The target is 30S ribosomal protein S18 from Verrucomicrobiota: MISDESIPAKSRNPENYTFLDKEALAKYTTDTGKILPRKYTGLTPMQQRKVSKLIKKARHMQLVR

The starting design is a 93-residue minibinder: SRKEHRLTIARDFFEEVKDIMEDAKETGDGKLALRQLNILIKKFKEQYPDIAELAVPKIAKPQEQLSTGEYKKFDAKELNKKKEEVLKIIENQ

In silico complex, binder last:
Amino acid sequence: MISDESIPAKSRNPENYTFLDKEALAKYTTDTGKILPRKYTGLTPMQQRKVSKLIKKARHMQLVR
Amino acid sequence: SRKEHRLTIARDFFEEVKDIMEDAKETGDGKLALRQLNILIKKFKEQYPDIAELAVPKIAKPQEQLSTGEYKKFDAKELNKKKEEVLKIIENQ
């Protein structure tokens, strides 16, 4: 069976991320550090809210832009 | 300043604990919340060990509440008092 670059849904699910996971959170931002809107992230409204909170905390701690 | 940065780190840790507990109450998924809390504690200890030494003992009750399924009893005011204890220690360093 050939695996592509697709990551299992569990590893892409933001529910397992912390505000300390700067590389994982960066996937939900532009190259200038803006939080991507839901149409690009594909997250539910609740998941998007959680990711936004995590990114804001990471910004407080100077882990991300 | 370095002290102000350390205070920010501690505040954000306690805010994330609160967010995890409130999300558990909203979704009804205490197992996910426990996993999230355990991941947070592990990474916080790795990256900020001195602050974690102060802060992690202060969240024992939320940890127990998730482990026993009693997350609906979570009291944010009690957690805030524990946060203030840690912030006072950091301010005096």
């Amino acid at each position: 069976m050939i695996s592509d670059e697709s990551i299992p849904a569990k590893s892409r699910n933001p529910e397992n991320y912390t505000f300390l996971d700067k590389e994982a959170l960066a996937k939900y931002t532009t190259d200038t550090g803006k939080i991507l809107p839901r149409k690009y992230t594909g997250l539910t409204p609740m998941q998007q809210r959680k990711v936004s909170k995590l990114i804001k905390k990471a910004r407080h701690m100077q882990l991300v832009r | 300043s370095r002290k102000e940065h350390r205070l920010t780190i501690a505040r954000d840790f306690f805010e994330e604990v609160k967010d995890i507990m409130e999300d558990a109450k909203e979704t009804g998924d205490g197992k996910l919340a426990l996993r999230q809390l355990n991941i947070l504690i592990k990474k916080f200890k790795e990256q900020y060990p001195d602050i974690a030494e102060l802060a992690v003992p202060k969240i024992a009750k939320p940890q127990e509440q998730l482990s026993t399924g009693e997350y609906k009893k979570f009291d944010a005011k009690e957690l805030n008092k524990k946060k203030e204890e840690v912030l006072k220690i950091i301010e005096n360093q």

The site combines hydrophobic target residues (Phe19, Leu20, Met46, Met61) with basic ones (Arg49, Lys50, Lys57). Binder helix 1 runs along the target helix spanning Met46 to Met61, while binder helix 2 meets the stretch from target Glu15 to Asp21. All structures and binding outcomes here are computed predictions, not measurements. Each mutant is made from, and compared with, the best design so far, which I call the parent.

The first mutant carries E15D and F44W. Binder Glu15, in helix 1, rests against target Lys57, and Phe44, in helix 2, against target Leu20. Relative to the parent, predicted binding deteriorates sharply, and no reliable bound structure emerges. Tryptophan may be too bulky or aspartate too short, but the effects can't be separated.

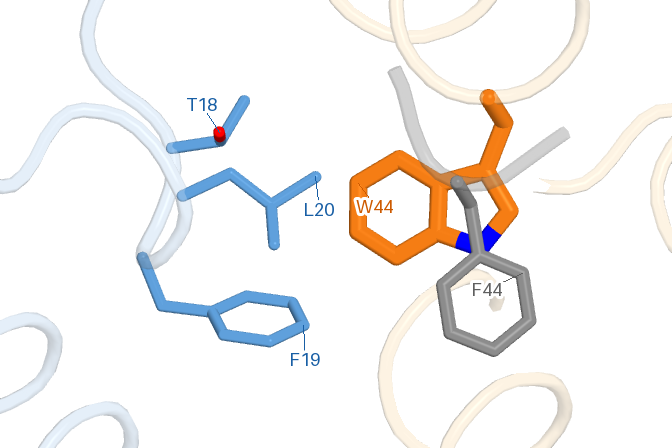
F44W near target Thr18, Phe19 and Leu20, with the old side chain gray, the new one orange and target residues blue. Each close-up shows one of several predicted models, with close polar atoms joined by dashes; only those that persist from model to model count as bonds in the text.

Next come H5L and F44L. Binder His5, early in helix 1, contacts target Met61, and Phe44 contacts target Leu20. The pair is predicted to strengthen binding and becomes the parent. Binder Leu5 and Thr8 now sit against target Val64. Leu44 only grazes target Leu20, but binder Tyr48 picks up that contact, while binder Asp12 loses target Met61. Better hydrophobic packing is a plausible reason, though neither mutation can be credited alone.

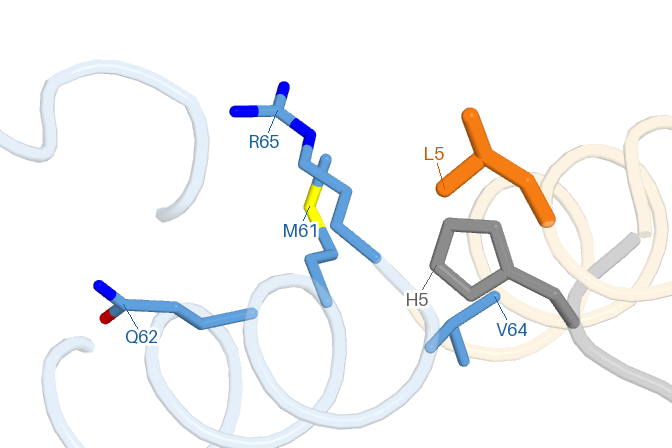
H5L with target Met61, Gln62, Val64 and Arg65.

F13Y and K43L change a helix 1 phenylalanine touching target Phe19 and a helix 2 lysine salt-bridged to target Asp21. They make for a far worse predicted binder, with no dependable placement on the target. Leucine cannot pair with the aspartate, and tyrosine's hydroxyl may be awkward to bury.

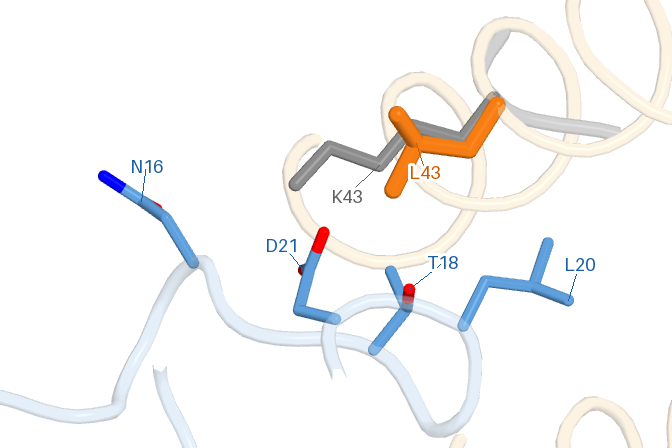
K43L laid onto the parent's pose, near target Thr18, Leu20 and Asp21.

E4V and D23L both fall in helix 1, where Glu4 just brushes target Val64, and Asp23 touches target Met46 and pairs with Arg49. The computed binding outlook is strongly negative. Val4 and Leu23 do contact target Val64 and Met46 respectively, but the salt bridge is gone, as is binder Asp12's hydrogen bond to target His60. The added hydrophobic surface apparently doesn't repay the lost charge pairing.

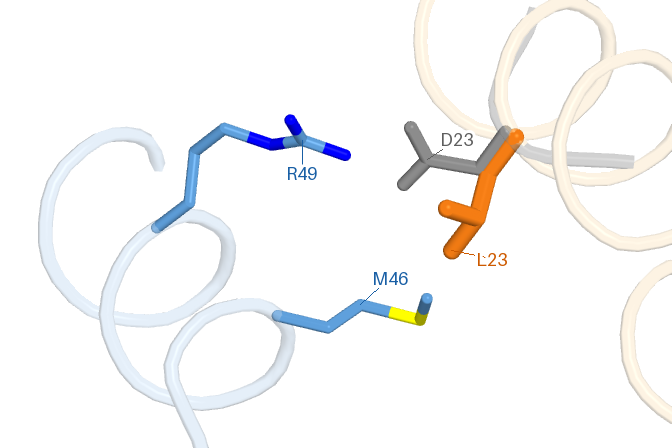
D23L beside target Met46 and Arg49.

K43Y and Q47I alter helix 2, where Lys43 pairs with target Asp21 and Gln47 lightly touches target Leu20. If they were made, binding would be expected to suffer badly. The complex is too uncertain to read contacts from, so crowding by two bulky residues a turn apart is only a guess.

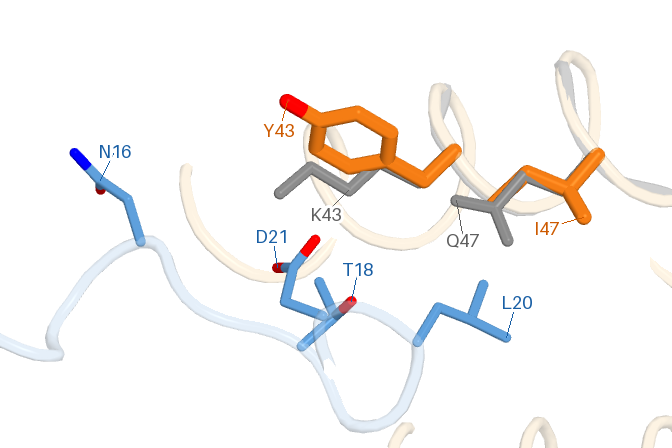
K43Y and Q47I laid onto the parent's pose, near target Leu20 and Asp21.

D12A comes with D23W. In helix 1, Asp12 lies against target Phe19 and Lys57 and hydrogen-bonds to His60, while Asp23 meets target Met46 and Arg49. Modelled binding falls far below the parent's. Ala12 keeps only target Phe19 and Trp23 only Met46, and binder Arg35 loses a salt bridge to target Glu15. Alanine may underfill its spot, and the Arg49 pairing is again sacrificed.

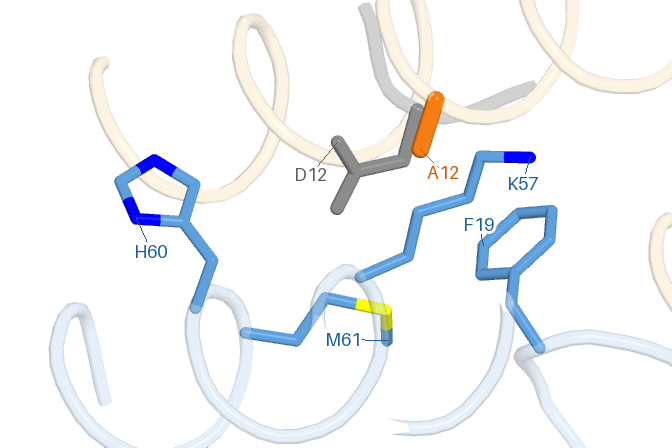
D12A among target Phe19, Lys57, His60 and Met61.

F13Y returns alongside R35L. Binder Phe13 touches target Phe19, and Arg35, in helix 2, pairs with target Glu15 and hydrogen-bonds to Asn16. These mutations greatly weaken predicted binding. Tyr13 still reaches target Phe19, but binder Glu16 no longer does, and Leu35 merely skims target Asn16. Losing arginine's polar contacts could explain it, though F13Y has now appeared in two poor mutants.

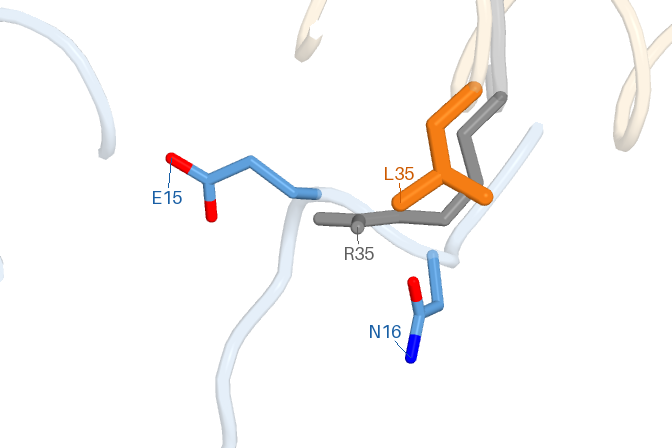
R35L next to target Glu15 and Asn16.

D12L and K72L replace the aspartate facing target Phe19, Lys57 and His60, and a loop lysine with no lasting target contact. They make for a better predicted binder and join H5L and F44L in the parent. Leu12 nestles against target Phe19, Lys57 and Met61, although the His60 hydrogen bond and binder Arg35's salt bridge are lost. Leucine probably suits the nonpolar surroundings formed by the ring, the methionine and lysine's carbon chain. Leu72 still makes no steady contact, but its contribution isn't tested separately.

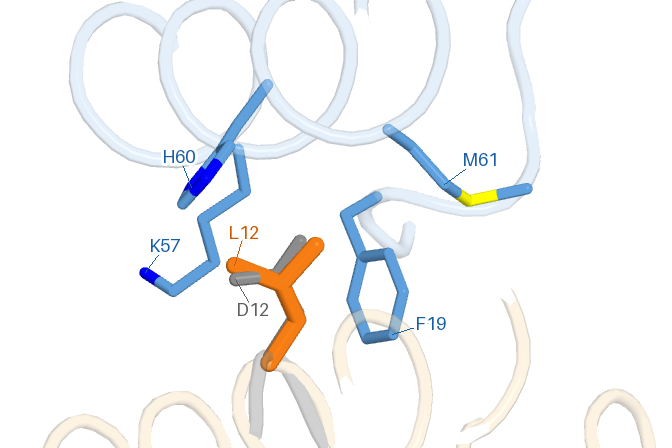
D12L among target Phe19, Lys57, His60 and Met61.

D19K and K43G change two salt-bridging residues: Asp19 in helix 1, paired with target Lys57, and Lys43, paired with target Asp21. The predicted outlook is very poor, and no convincing complex forms. Lys19 would likely repel target Lys57, and glycine tends to destabilize helices.

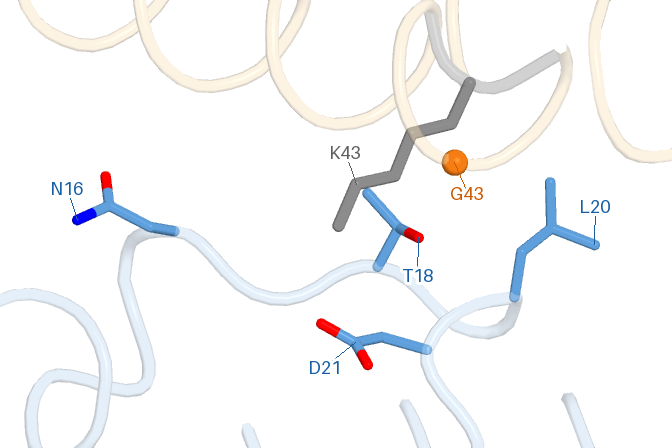
K43G near target Asn16, Thr18, Leu20 and Asp21.

L12A and E16K sit a turn apart in helix 1. Leu12 contacts target Phe19, Lys57 and Met61, while Glu16 touches target Phe19 and bridges Lys50 and Lys57. With both made, binding is expected to be severely compromised. The binder's placement becomes uncertain, plausibly because alanine removes packing while the new lysine faces two positive charges.

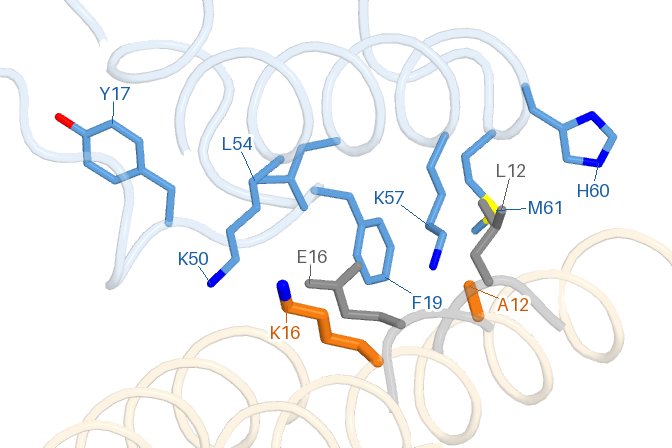
L12A and E16K with target Phe19, Lys50, Lys57 and Met61.

E16D shortens that same glutamate, and Q36Y replaces a helix 2 glutamine that touches target Glu15 and hydrogen-bonds to its backbone. Against the parent, computed binding deteriorates steeply. Asp16 keeps target Phe19 and Lys57 but loses the Lys50 bridge, and Tyr36 leans on target Glu15 and Lys50 without the hydrogen bond. Binder Arg35 regains its salt bridge and Lys43 adds a contact with target Thr18, apparently too little compensation. Reach may therefore matter as well as charge at position 16.

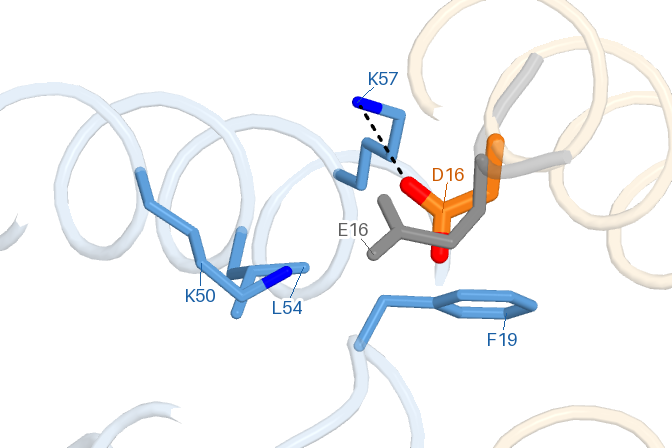
E16D with target Phe19, Lys50, Leu54 and Lys57.

T8S is paired with E16K. Thr8, in helix 1, rests on target His60 and Val64, and Glu16 bridges the two target lysines. The combination weakens predicted binding drastically, leaving no trustworthy structure. Charge reversal is the likelier culprit, since both E16K mutants behave alike, but serine also gives up a methyl group.

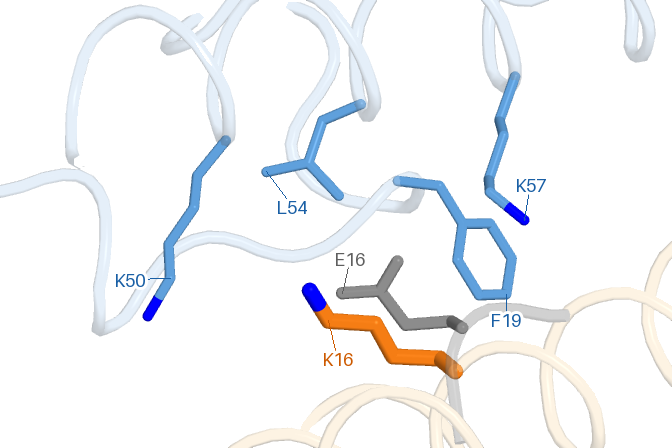
E16K with target Phe19, Lys50, Leu54 and Lys57.

T8K and K43S replace the threonine on target His60 and Val64 and the lysine on target Asp21. The result is a worse modelled binder. Lys8 touches target His60 and hydrogen-bonds to its backbone, but neither it nor binder Leu5 holds Val64. Ser43 loses the salt bridge and hardly reaches target Thr18 and Leu20. Binder Gln47 replaces Tyr48 on target Leu20, and Leu12 gains target His60. The cost may lie in the lost Val64 packing, the lost bridge, or both.

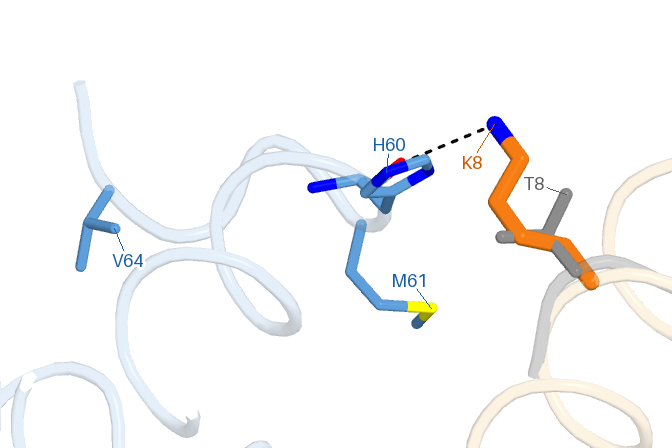
T8K beside target His60, Met61 and Val64.

L32K and K43S are both in helix 2, where Leu32 contacts target Glu15 and Lys43 pairs with target Asp21. The predicted outlook is about neutral, so the parent stays. Lys32 keeps the Glu15 contact and adds a salt bridge, Ser43 again only brushes the target, and binder Gln47 gains target Leu20. One charge pair may be making up for another.

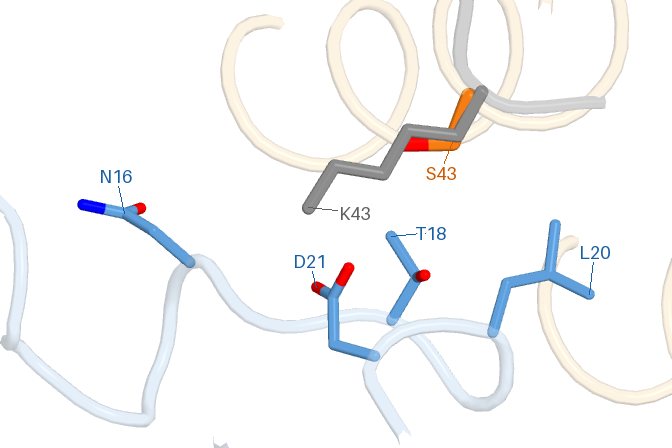
K43S near target Asn16, Thr18, Leu20 and Asp21.

S1W and R2D alter the binder's N-terminus. Ser1 makes a backbone-to-backbone hydrogen bond with target Arg65, while Arg2 has no persistent partner on the target. If these were made, binding would be expected to decline. Neither new residue holds a target contact. Because the lost bond uses backbone atoms, the effect is presumably indirect, perhaps a shifted terminus.

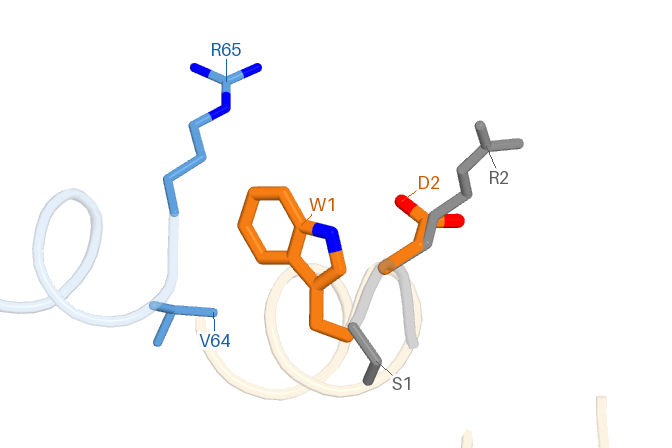
S1W and R2D near target Val64 and Arg65.

L32K and K43R revisit the residues facing target Glu15 and Asp21. Relative to the parent, predicted binding is essentially unchanged, and neither is kept. Lys32 again pairs with target Glu15, Arg43 preserves the Asp21 bridge, and both Arg43 and binder Leu44 contact target Leu20. The contacts don't explain why these additions bring no gain.

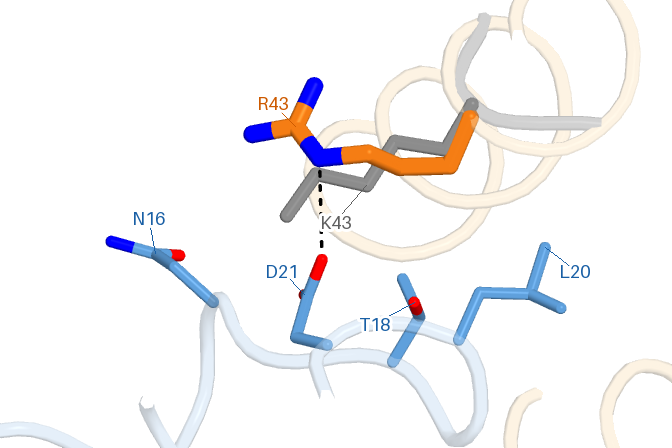
K43R near target Asn16, Thr18, Leu20 and Asp21.

E16L and L40Y change the glutamate bridging target Lys50 and Lys57 and a helix 2 leucine lying on target Thr18 and Phe19. Together they greatly weaken computed binding, and no clear binding mode remains. Leucine can make neither salt bridge, and tyrosine may be too large for position 40.

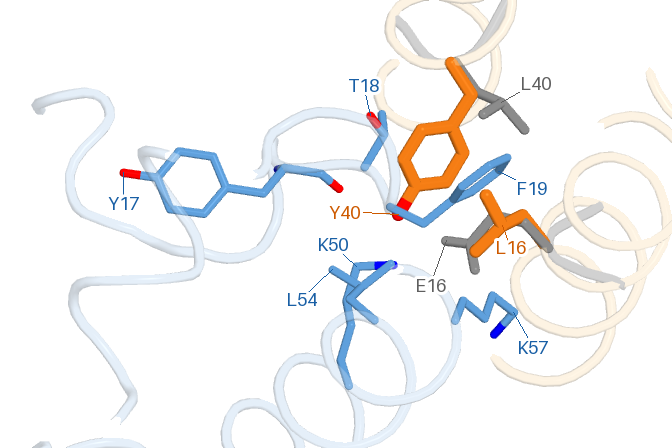
L40Y and E16L laid onto the parent's pose, with target Thr18, Phe19, Lys50 and Lys57.

The best design overall carries H5L, D12L, F44L and K72L, and is predicted to bind far better than the start: SRKELRLTIARLFFEEVKDIMEDAKETGDGKLALRQLNILIKKLKEQYPDIAELAVPKIAKPQEQLSTGEYLKFDAKELNKKKEEVLKIIENQ

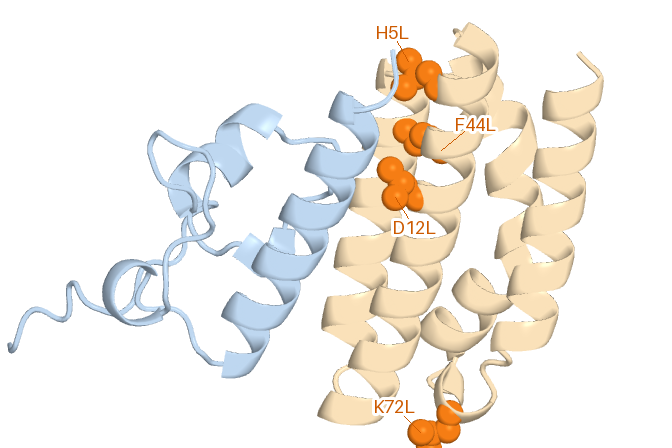
The final complex, with the target pale blue, the binder pale orange and side chains that differ from the start as orange spheres.

For this target, the predictions favor a helix 1 that begins with nonpolar packing and continues with acidic residues. Binder Leu5, Thr8, Ile9 and Leu12 cover target Val64, His60, Met61 and Phe19. Further along, binder Glu16 pairs with target Lys50 and Lys57, Asp19 with Lys57, and Glu26 with Arg49, while binder Asp23 and Thr27 lie against target Met46.

On helix 2, they favor moderately sized hydrophobic residues at 39, 40 and 44, near target Asn16 to Leu20, backed by Tyr48 in the following loop. Binder Gln36 supplies a hydrogen bond to the target backbone. Lysine or arginine at 43 pairs with target Asp21, although serine is tolerated there alongside L32K.

The predictions disfavor mutants that reverse, remove or shorten the acid at binder position 16, put lysine at 19, make 23 hydrophobic, shrink 12 to alanine, or introduce tyrosine or tryptophan at the interface positions tried. Every mutation here comes with a partner, so the warnings that recur, particularly at Glu16, deserve the most weight.